Reading a nanobody's grip on a putative endonuclease, one edit at a time

The target is a putative endonuclease from Bacteroidota, and the sequence here may be only one domain of it. Endonucleases cut nucleic acid chains at internal positions.

Target sequence: MKTLGTHNYYVYILTNKYKTVLYTGVTNDLKKRLYWHQNPEAIDKNFTFRYKCFFLIYFELFADIDTAIAREKQIKGWIRSKKDNLINEFNPKWKFLNDEI

The site combines a greasy strand (F59, L61 and F62, with E60 among them), helix residues such as E89 and F90, and a loop region carrying P92, K93, K95, L97 and E100. It therefore offers hydrophobic surface with charges of both signs close by.

The binder is a nanobody, a single antibody domain that makes contact mainly through three loops, CDR1, CDR2 and CDR3. Residues are numbered sequentially along each chain, not by an antibody scheme. Both chains have a Y58, so the text always says which is meant.

Starting binder sequence: QVQLVESGGGLVQAGGTLKLSCAASGSISSFFVLAWYRQAPGKQRELVASIPRGILPYYADSVKGRFTISKDNAENTLYLRMNSLKPEDTAVYYCKASEILGGGMYYYWGQGTQVTVSS

Structure prediction before any mutation:
């Protein structure tokens, strides 16, 4: 996992294999959180496990938790095309980034 | 406002090497994405390579293995090292930076530098 100095909070977007469903989240440990999405303790209550949203395609780094939470809420409120534009700028091929962090 | 100025273009024979530079008037360490685009005559501008913050660089398939994008945060400069140049690489090359401010995405473009690869 790449460390970027004092930035320890992530706002991230996951997708399913077919790139049809998006999930936005926030965490202080992206690697551990990705593992947790694939291995939840309560499988029947976990959106990402239910919809197989295991694939990282986007993230933003923050030093401040309050700023990260506000950004996550902002992105969650966007229509799909606005989320797509953000992802297209960051990750034009929508490559699964799980092994790059 | 950020200003971007490209340099290092020129005429080179096929198989040759060039290194493009893009000097920024402000800090480049915090930009969302730094990128090189190119535009050949009569064609649309296309993405060549980019450095998204926090992950490895992206390369278009046509340049992968031949071009290397890099940056120097201390000098506020983005680079493109182009090896094994082909006539098809002939284009105006543009530096681009993007940033996120207040939920909006902002783009800054350089004026371009001409690269001409002779056969």
């Amino acid at each position: 996992m790449k460390t970027l100095g004092t930035h320890n909070y992530y706002v991230y977007i996951l997708t399913n294999k077919y790139k049809t469903v998006l999930y936005t989240g926030v965490t202080n440990d992206l690697k551990k959180r990705l593992y947790w999405h694939q291995n939840p303790e309560a499988i029947d209550k976990n959106f990402t496990f239910r919809y197989k949203c295991f694939f990282l395609i986007y993230f933003e780094l923050f030093a401040d938790i309050d700023t990260a939470i506000a950004r996550e809420k902002q992105i969650k409120g966007w229509i799909r095309s606005k989320k797509d534009n953000l992802i297209n700028e960051f990750n034009p091929k929508w490559k699964f980034l799980n092994d790059e962090i | 406002q950020v200003q971007l100025v490209e340099s290092g273009g020129g005429l080179v024979q096929a198989g040759g090497t060039l290194k493009l530079s893009c000097a920024a008037s402000g800090s480049i360490s915090s930009f969302f994405v730094l990128a090189w685009y190119r535009q050949a005559p009569g064609k649309q501008r296309e993405l060549v390579a980019s450095i998204p913050r926090g992950i490895l660089p992206y390369y278009a398939d046509s340049v992968k293995g031949r071009f290397t994008i890099s940056k120097d945060n201390a000098e506020n400069t983005l680079y493109l090292r182009m090896n094994s140049l082909k006539p098809e690489d002939t284009a105006v090359y543009y530096c681009k930076a993007s940033e996120i401010l207040g939920g909006g995405m902002y783009y800054y473009w350089g004026q371009g530098t001409q690269v001409t690869v002779s056969s």

At the start, CDR2 residues P52 and I55 lie against target F90, CDR1 contributes F32, and CDR3 reaches E89. The structures are models, and the verdict on whether each change helps, hurts or does nothing to binding is also computed, not measured. Each mutant is built on the incumbent, the best design so far.

The first mutant carries Y58->D in CDR2. The binder's tyrosine rests against target K93. Does Y58->D leave binding intact?

Prediction: Yes, and it improves it, so this mutant becomes the incumbent. D58 stays against K93 and forms salt bridges with target K93 and K95, while the backbone of neighboring Y59 gains a hydrogen bond to K93. A negative charge beside two lysines is the likely reason.

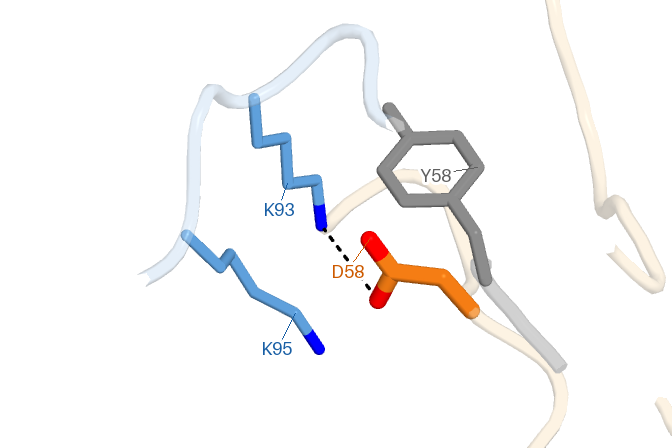
Close-up of Y58->D, with the old side chain gray, the new one orange and target residues K93 and K95 blue. Only one of the repeated predictions is pictured each time, with dashes for its possible hydrogen bonds; the text follows the consensus of the predictions, so the two can differ.

Next comes F32->Q in CDR1. The phenylalanine sits among target Y58, L86, E89 and F90. Good or bad for binding: F32->Q?

Prediction: Good, and the edit is carried forward. Q32 keeps its contact with F90, and its side chain hydrogen-bonds to target Y58 and to the backbone of F59. Those polar bonds may repay the lost aromatic contact. Elsewhere, D58 gives up its salt bridge with K95, and S98 lets go of E89.

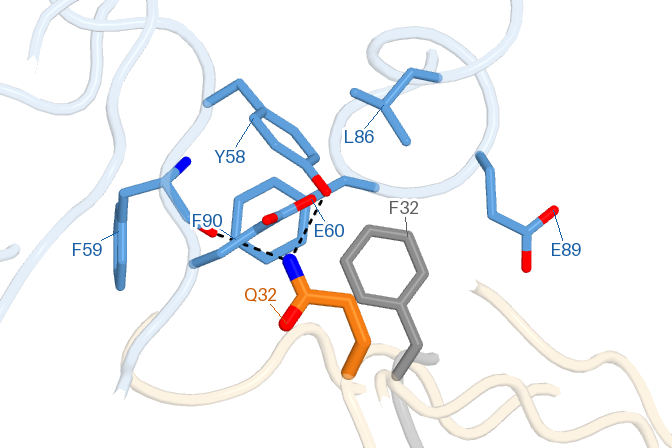
Close-up of F32->Q with target residues Y58, F59, E60, L86, E89 and F90.

The same position now takes Q32->R. The glutamine being replaced holds the two hydrogen bonds just described and touches F90. Assume Q32->R were introduced. Is binding to the target predicted to drop?

Prediction: Yes, by a wide margin, and the incumbent stays. The model cannot place this mutant reliably on the target, so there are no new contacts to read. Arginine is longer than glutamine and charged, which may suit this spot poorly.

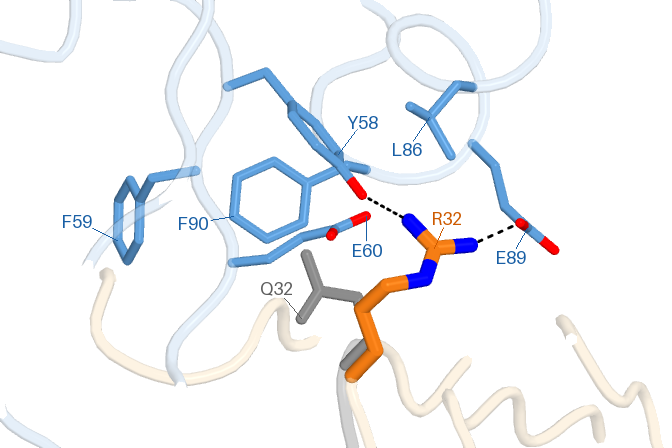
Close-up of Q32->R with target residues Y58, F59, E60, L86, E89 and F90.

Position 32 is edited again, this time Q32->Y, with the same glutamine contacts at stake. Does Q32->Y leave binding intact?

Prediction: No, it impairs binding severely, and the incumbent is unchanged. Again the modelled placement is too uncertain to interpret. Tyrosine lacks glutamine's amide, but that alone does not explain so large a fall.

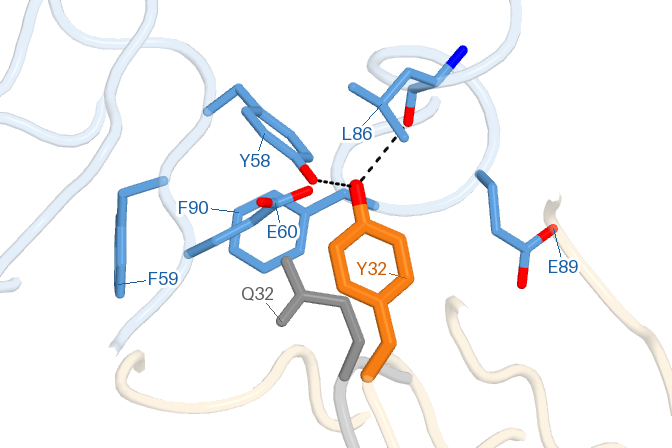
Close-up of Q32->Y with target residues Y58, F59, E60, L86, E89 and F90.

Four edits arrive together: Q32->R, V33->I, D58->E and M105->I. Q32 contacts target Y58, F59 and F90; V33 touches E89 and F90; D58 pairs with K93; and M105 only grazes Y58, E60, R71 and L86 on the target. Good or bad for binding: this combination?

Prediction: Bad, and by a large margin, so all four edits are dropped. No trustworthy placement emerges. Q32->R was just as poorly rated on its own, so it may account for much of this, but the other three edits cannot be judged from this mutant.

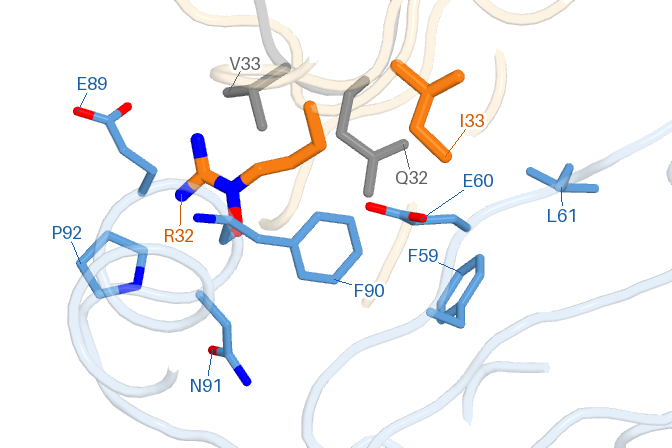
Close-up of Q32->R and V33->I with target residues F59, E60, L61, E89, F90, N91 and P92.

R53->I changes CDR2. The arginine hydrogen-bonds to target H7 and lies against L61. Assume R53->I were introduced. Is binding to the target predicted to drop?

Prediction: No, it's predicted to rise, and I53 joins the incumbent. The isoleucine keeps the L61 contact and gives up the bond to H7. An uncharged, greasy side chain probably suits L61 better. Nearby, D58 moves its salt bridge from K93 to K95 and now touches P92.

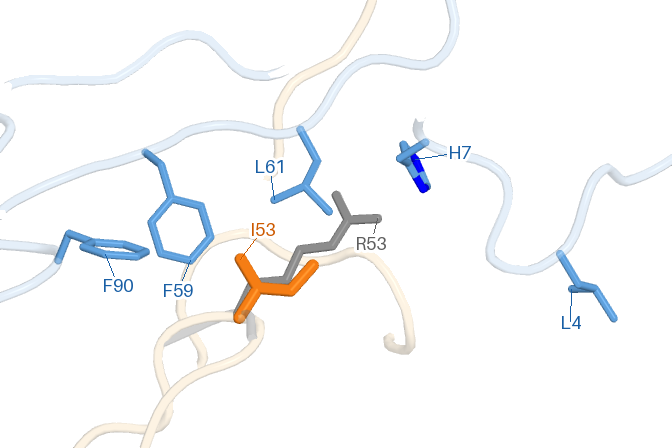
Close-up of R53->I with target residues L4, H7, F59, L61 and F90.

In CDR3, G102->R replaces a glycine that just brushes target T67. Does G102->R leave binding intact?

Prediction: Yes, essentially untouched, and the incumbent stays as it was. The arginine finds no lasting partner on the target here, which fits the flat result.

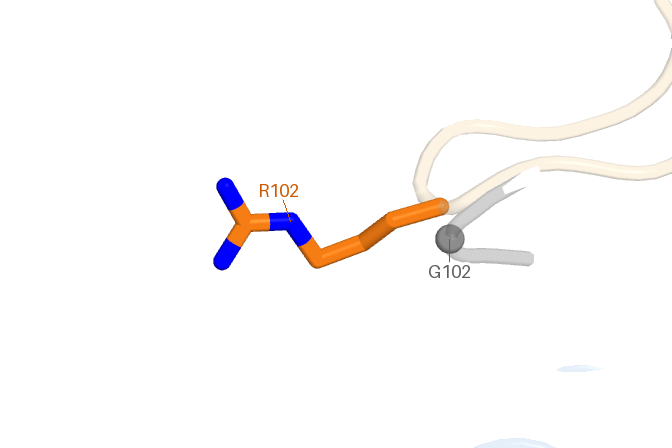
Close-up of G102->R, where no target residue is close enough to be drawn.

I100->L is a swap between two greasy residues in CDR3. The isoleucine sits against target E60 and F62. Good or bad for binding: I100->L?

Prediction: Neither good nor bad, so the incumbent keeps I100. L100 meets the same two target residues. The side chains are similar in size and both hydrophobic, which likely explains the tie.

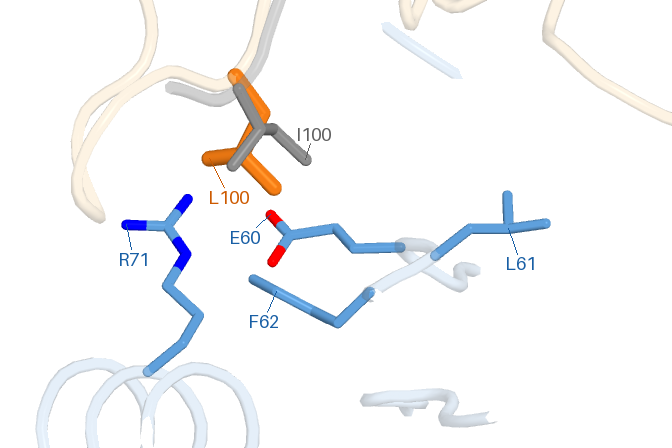
Close-up of I100->L with target residues E60, L61, F62 and R71.

D58->G removes a whole side chain from CDR2. In the incumbent, D58 touches target P92 and forms a salt bridge with K95. Assume D58->G were introduced. Is binding to the target predicted to drop?

Prediction: Yes, predicted to drop, and D58 stays. Glycine makes no lasting contact with the target. With no side chain, it cannot replace either the charge pairing or the touch on P92, and that is the probable cause.

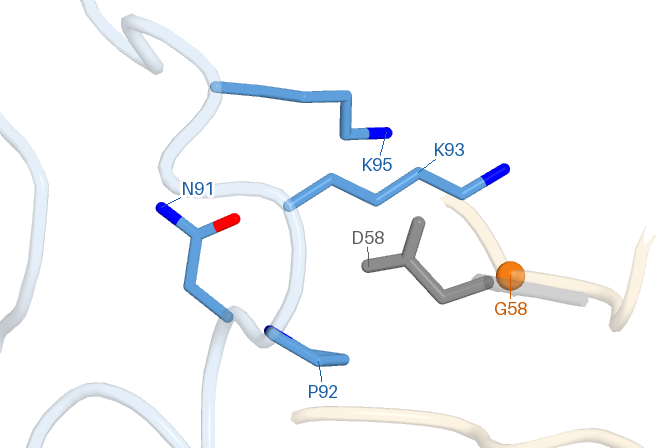
Close-up of D58->G with target residues N91, P92, K93 and K95.

I55->Y changes the middle of CDR2, where the isoleucine lies among target F59, F90, L97 and E100. Does I55->Y leave binding intact?

Prediction: No, it impairs binding heavily, and I55 is kept. Y55 reaches F59, L97, E100 and I101 but loses F90, and the binder settles differently on the target. The backbone bond from L56 to E100 disappears, as does D58's contact with P92, while the backbone of G103 picks up a bond to Q74. The larger tyrosine probably doesn't fit where isoleucine did.

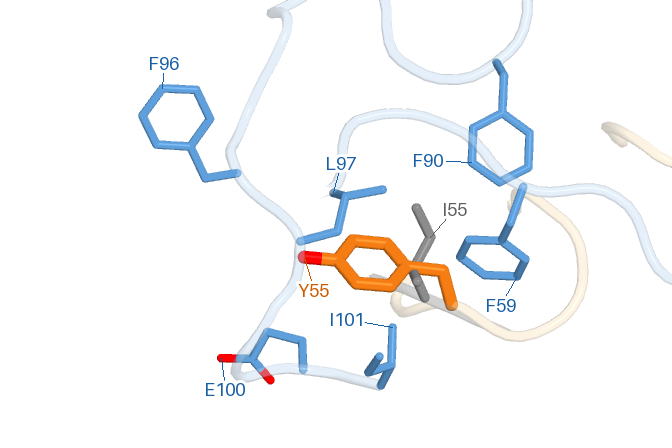
Close-up of I55->Y with target residues F59, F90, F96, L97, E100 and I101.

I100->H puts a polar ring in place of the isoleucine that rests on target E60 and F62. Good or bad for binding: I100->H?

Prediction: Bad, and the incumbent holds. H100 still touches E60 and F62, and its side chain even adds a hydrogen bond to the backbone of L61. D58, however, loses its contact with P92. One inference is that a more polar side chain is a poor trade beside F62, even with the extra bond.

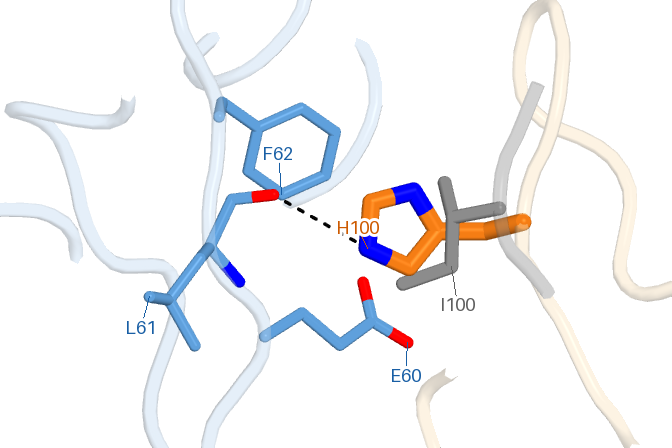
Close-up of I100->H with target residues E60, L61 and F62.

Another set of four follows: I53->V, L56->S, G102->Y and M105->G. I53 rests on target L61; L56 touches E100 and bonds to it through its backbone; G102 and M105 make only glancing contacts. Assume these edits were introduced. Is binding to the target predicted to drop?

Prediction: Yes, predicted to drop, and none of the four is kept. V53 still meets L61, and S56 keeps the backbone bond while its side chain adds another to E100. Y102 and G105 hold no lasting contact. Less greasy surface overall may be the cause, but the mutant cannot say which edit matters.

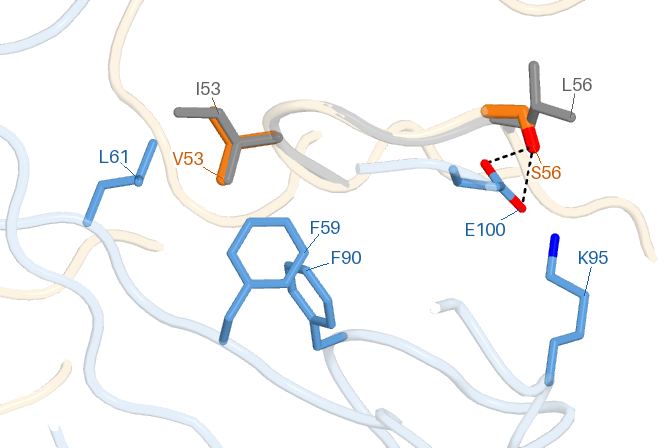
Close-up of L56->S and I53->V with target residues F59, L61, F90, K95 and E100.

G54->L, D58->Y, I100->P and G102->R are introduced together. G54 is barely in reach of target E100, D58 touches P92 and pairs with K95, I100 sits on E60 and F62, and G102 grazes T67. Does this combination leave binding intact?

Prediction: Yes, and it improves it, so all four edits enter the incumbent. L54 now covers K2, F59 and L61; Y58 lies against target P92 and K93; P100 keeps E60 and F62; and R102 forms a salt bridge with D64 and a hydrogen bond to T67. Other links go, including the K96 salt bridge with E89. The new greasy contacts of L54 are a plausible source of the gain, but the credit remains shared.

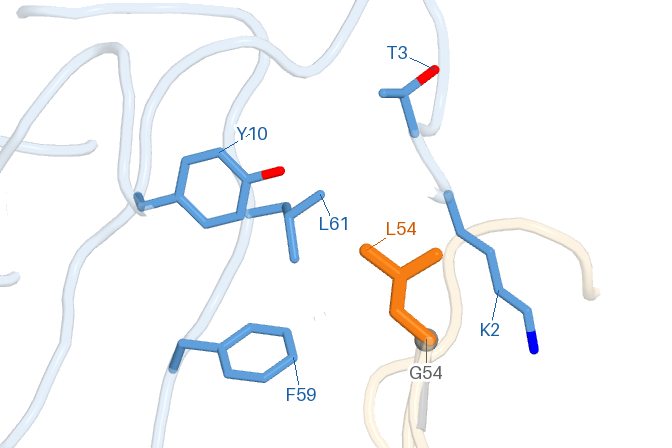
Close-up of G54->L with target residues K2, T3, Y10, F59 and L61.

P100->I reverses one of those four edits. The proline touches target E60 and F62. Good or bad for binding: P100->I?

Prediction: Neither good nor bad, so P100 remains. I100 makes the same two contacts, the K96 salt bridge with E89 returns, and M105 loses E60. Both side chains are hydrophobic, which may be what counts here.

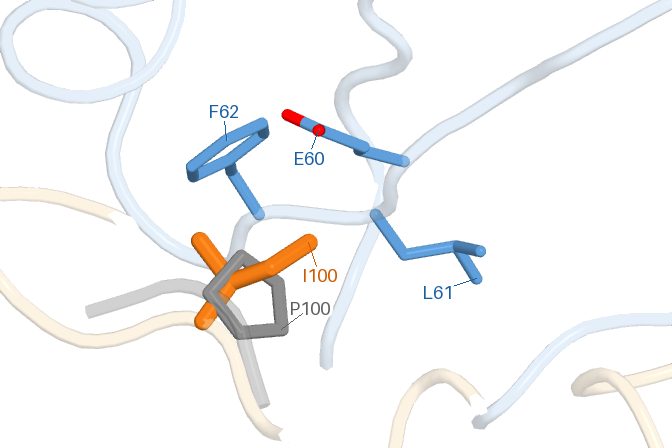
Close-up of P100->I with target residues E60, L61 and F62.

S29->N lies in CDR1, where the serine comes only marginally near target L4. Assume S29->N were introduced. Is binding to the target predicted to drop?

Prediction: No, predicted to stay level, and the incumbent keeps S29. N29 is just as marginal to L4, so the edit probably has little to act on.

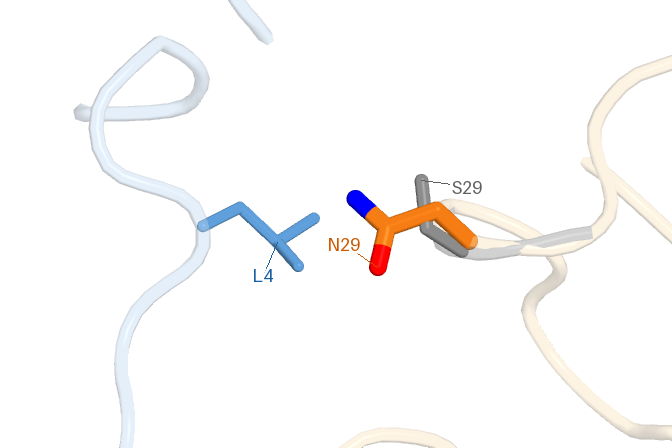
Close-up of S29->N with target residue L4.

Y58->F trims the hydroxyl from the binder's tyrosine, which lies against target P92 and K93. Does Y58->F leave binding intact?

Prediction: Yes, essentially untouched, and Y58 stays. F58 meets the same two residues, so the ring probably matters more than the hydroxyl.

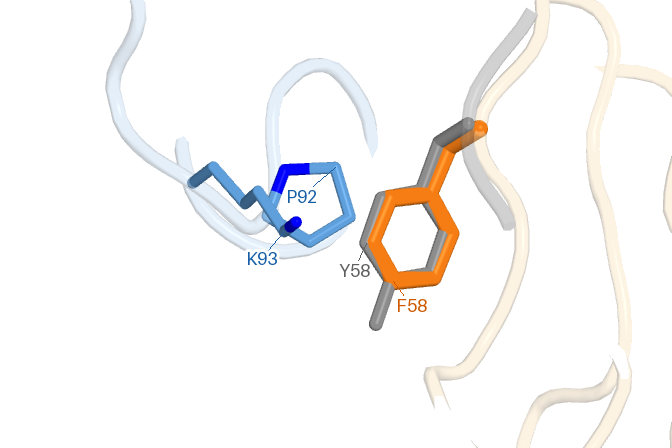
Close-up of Y58->F with target residues P92 and K93.

The overall best is therefore the mutant that brought in L54, Y58, P100 and R102 together. It differs from the start by F32->Q, R53->I, G54->L, I100->P and G102->R, since position 58 has returned to tyrosine. Its predicted binding is far better than the starting design's.

Final binder sequence: QVQLVESGGGLVQAGGTLKLSCAASGSISSFQVLAWYRQAPGKQRELVASIPILILPYYADSVKGRFTISKDNAENTLYLRMNSLKPEDTAVYYCKASEPLRGGMYYYWGQGTQVTVSS

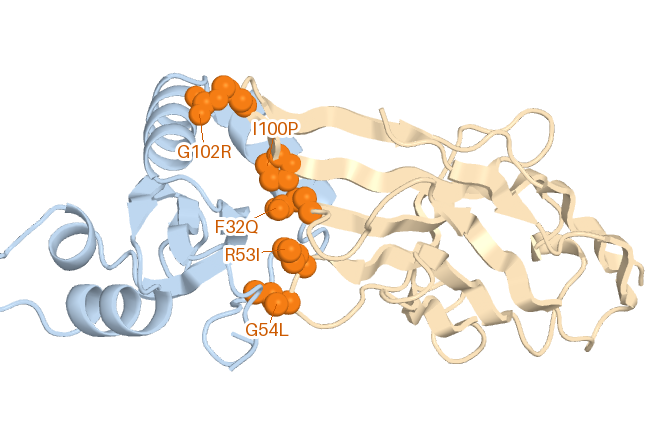
The whole final complex, with the target pale blue, the binder pale orange and the side chains that differ from the start shown as orange spheres.

What does this target want from a binder? The predictions favor a greasy CDR2 over target F59, L61, F90 and L97. Isoleucine serves well at 53 and 55, and tyrosine at 55 is best avoided. Leucine at 54 looks promising, though it was only tested in company. At 32, they favor glutamine, which can bond to target Y58 and the F59 backbone; phenylalanine ranks lower, and arginine and tyrosine far lower.

Position 58 needs a side chain that engages the P92, K93 and K95 region. Aspartate does so by charge and tyrosine or phenylalanine by contact, but which is best seems to depend on the neighboring residues, and glycine gives the contact up. Position 100 favors a hydrophobic residue against E60 and F62, with isoleucine, leucine and proline close to interchangeable and histidine worse. Arginine at 102 is neutral alone, yet finds D64 and T67 in the final model, so its value remains open. The broader lesson is to match greasy with greasy and charge with opposite charge, and not to assume that an added hydrogen bond pays for a poorer fit.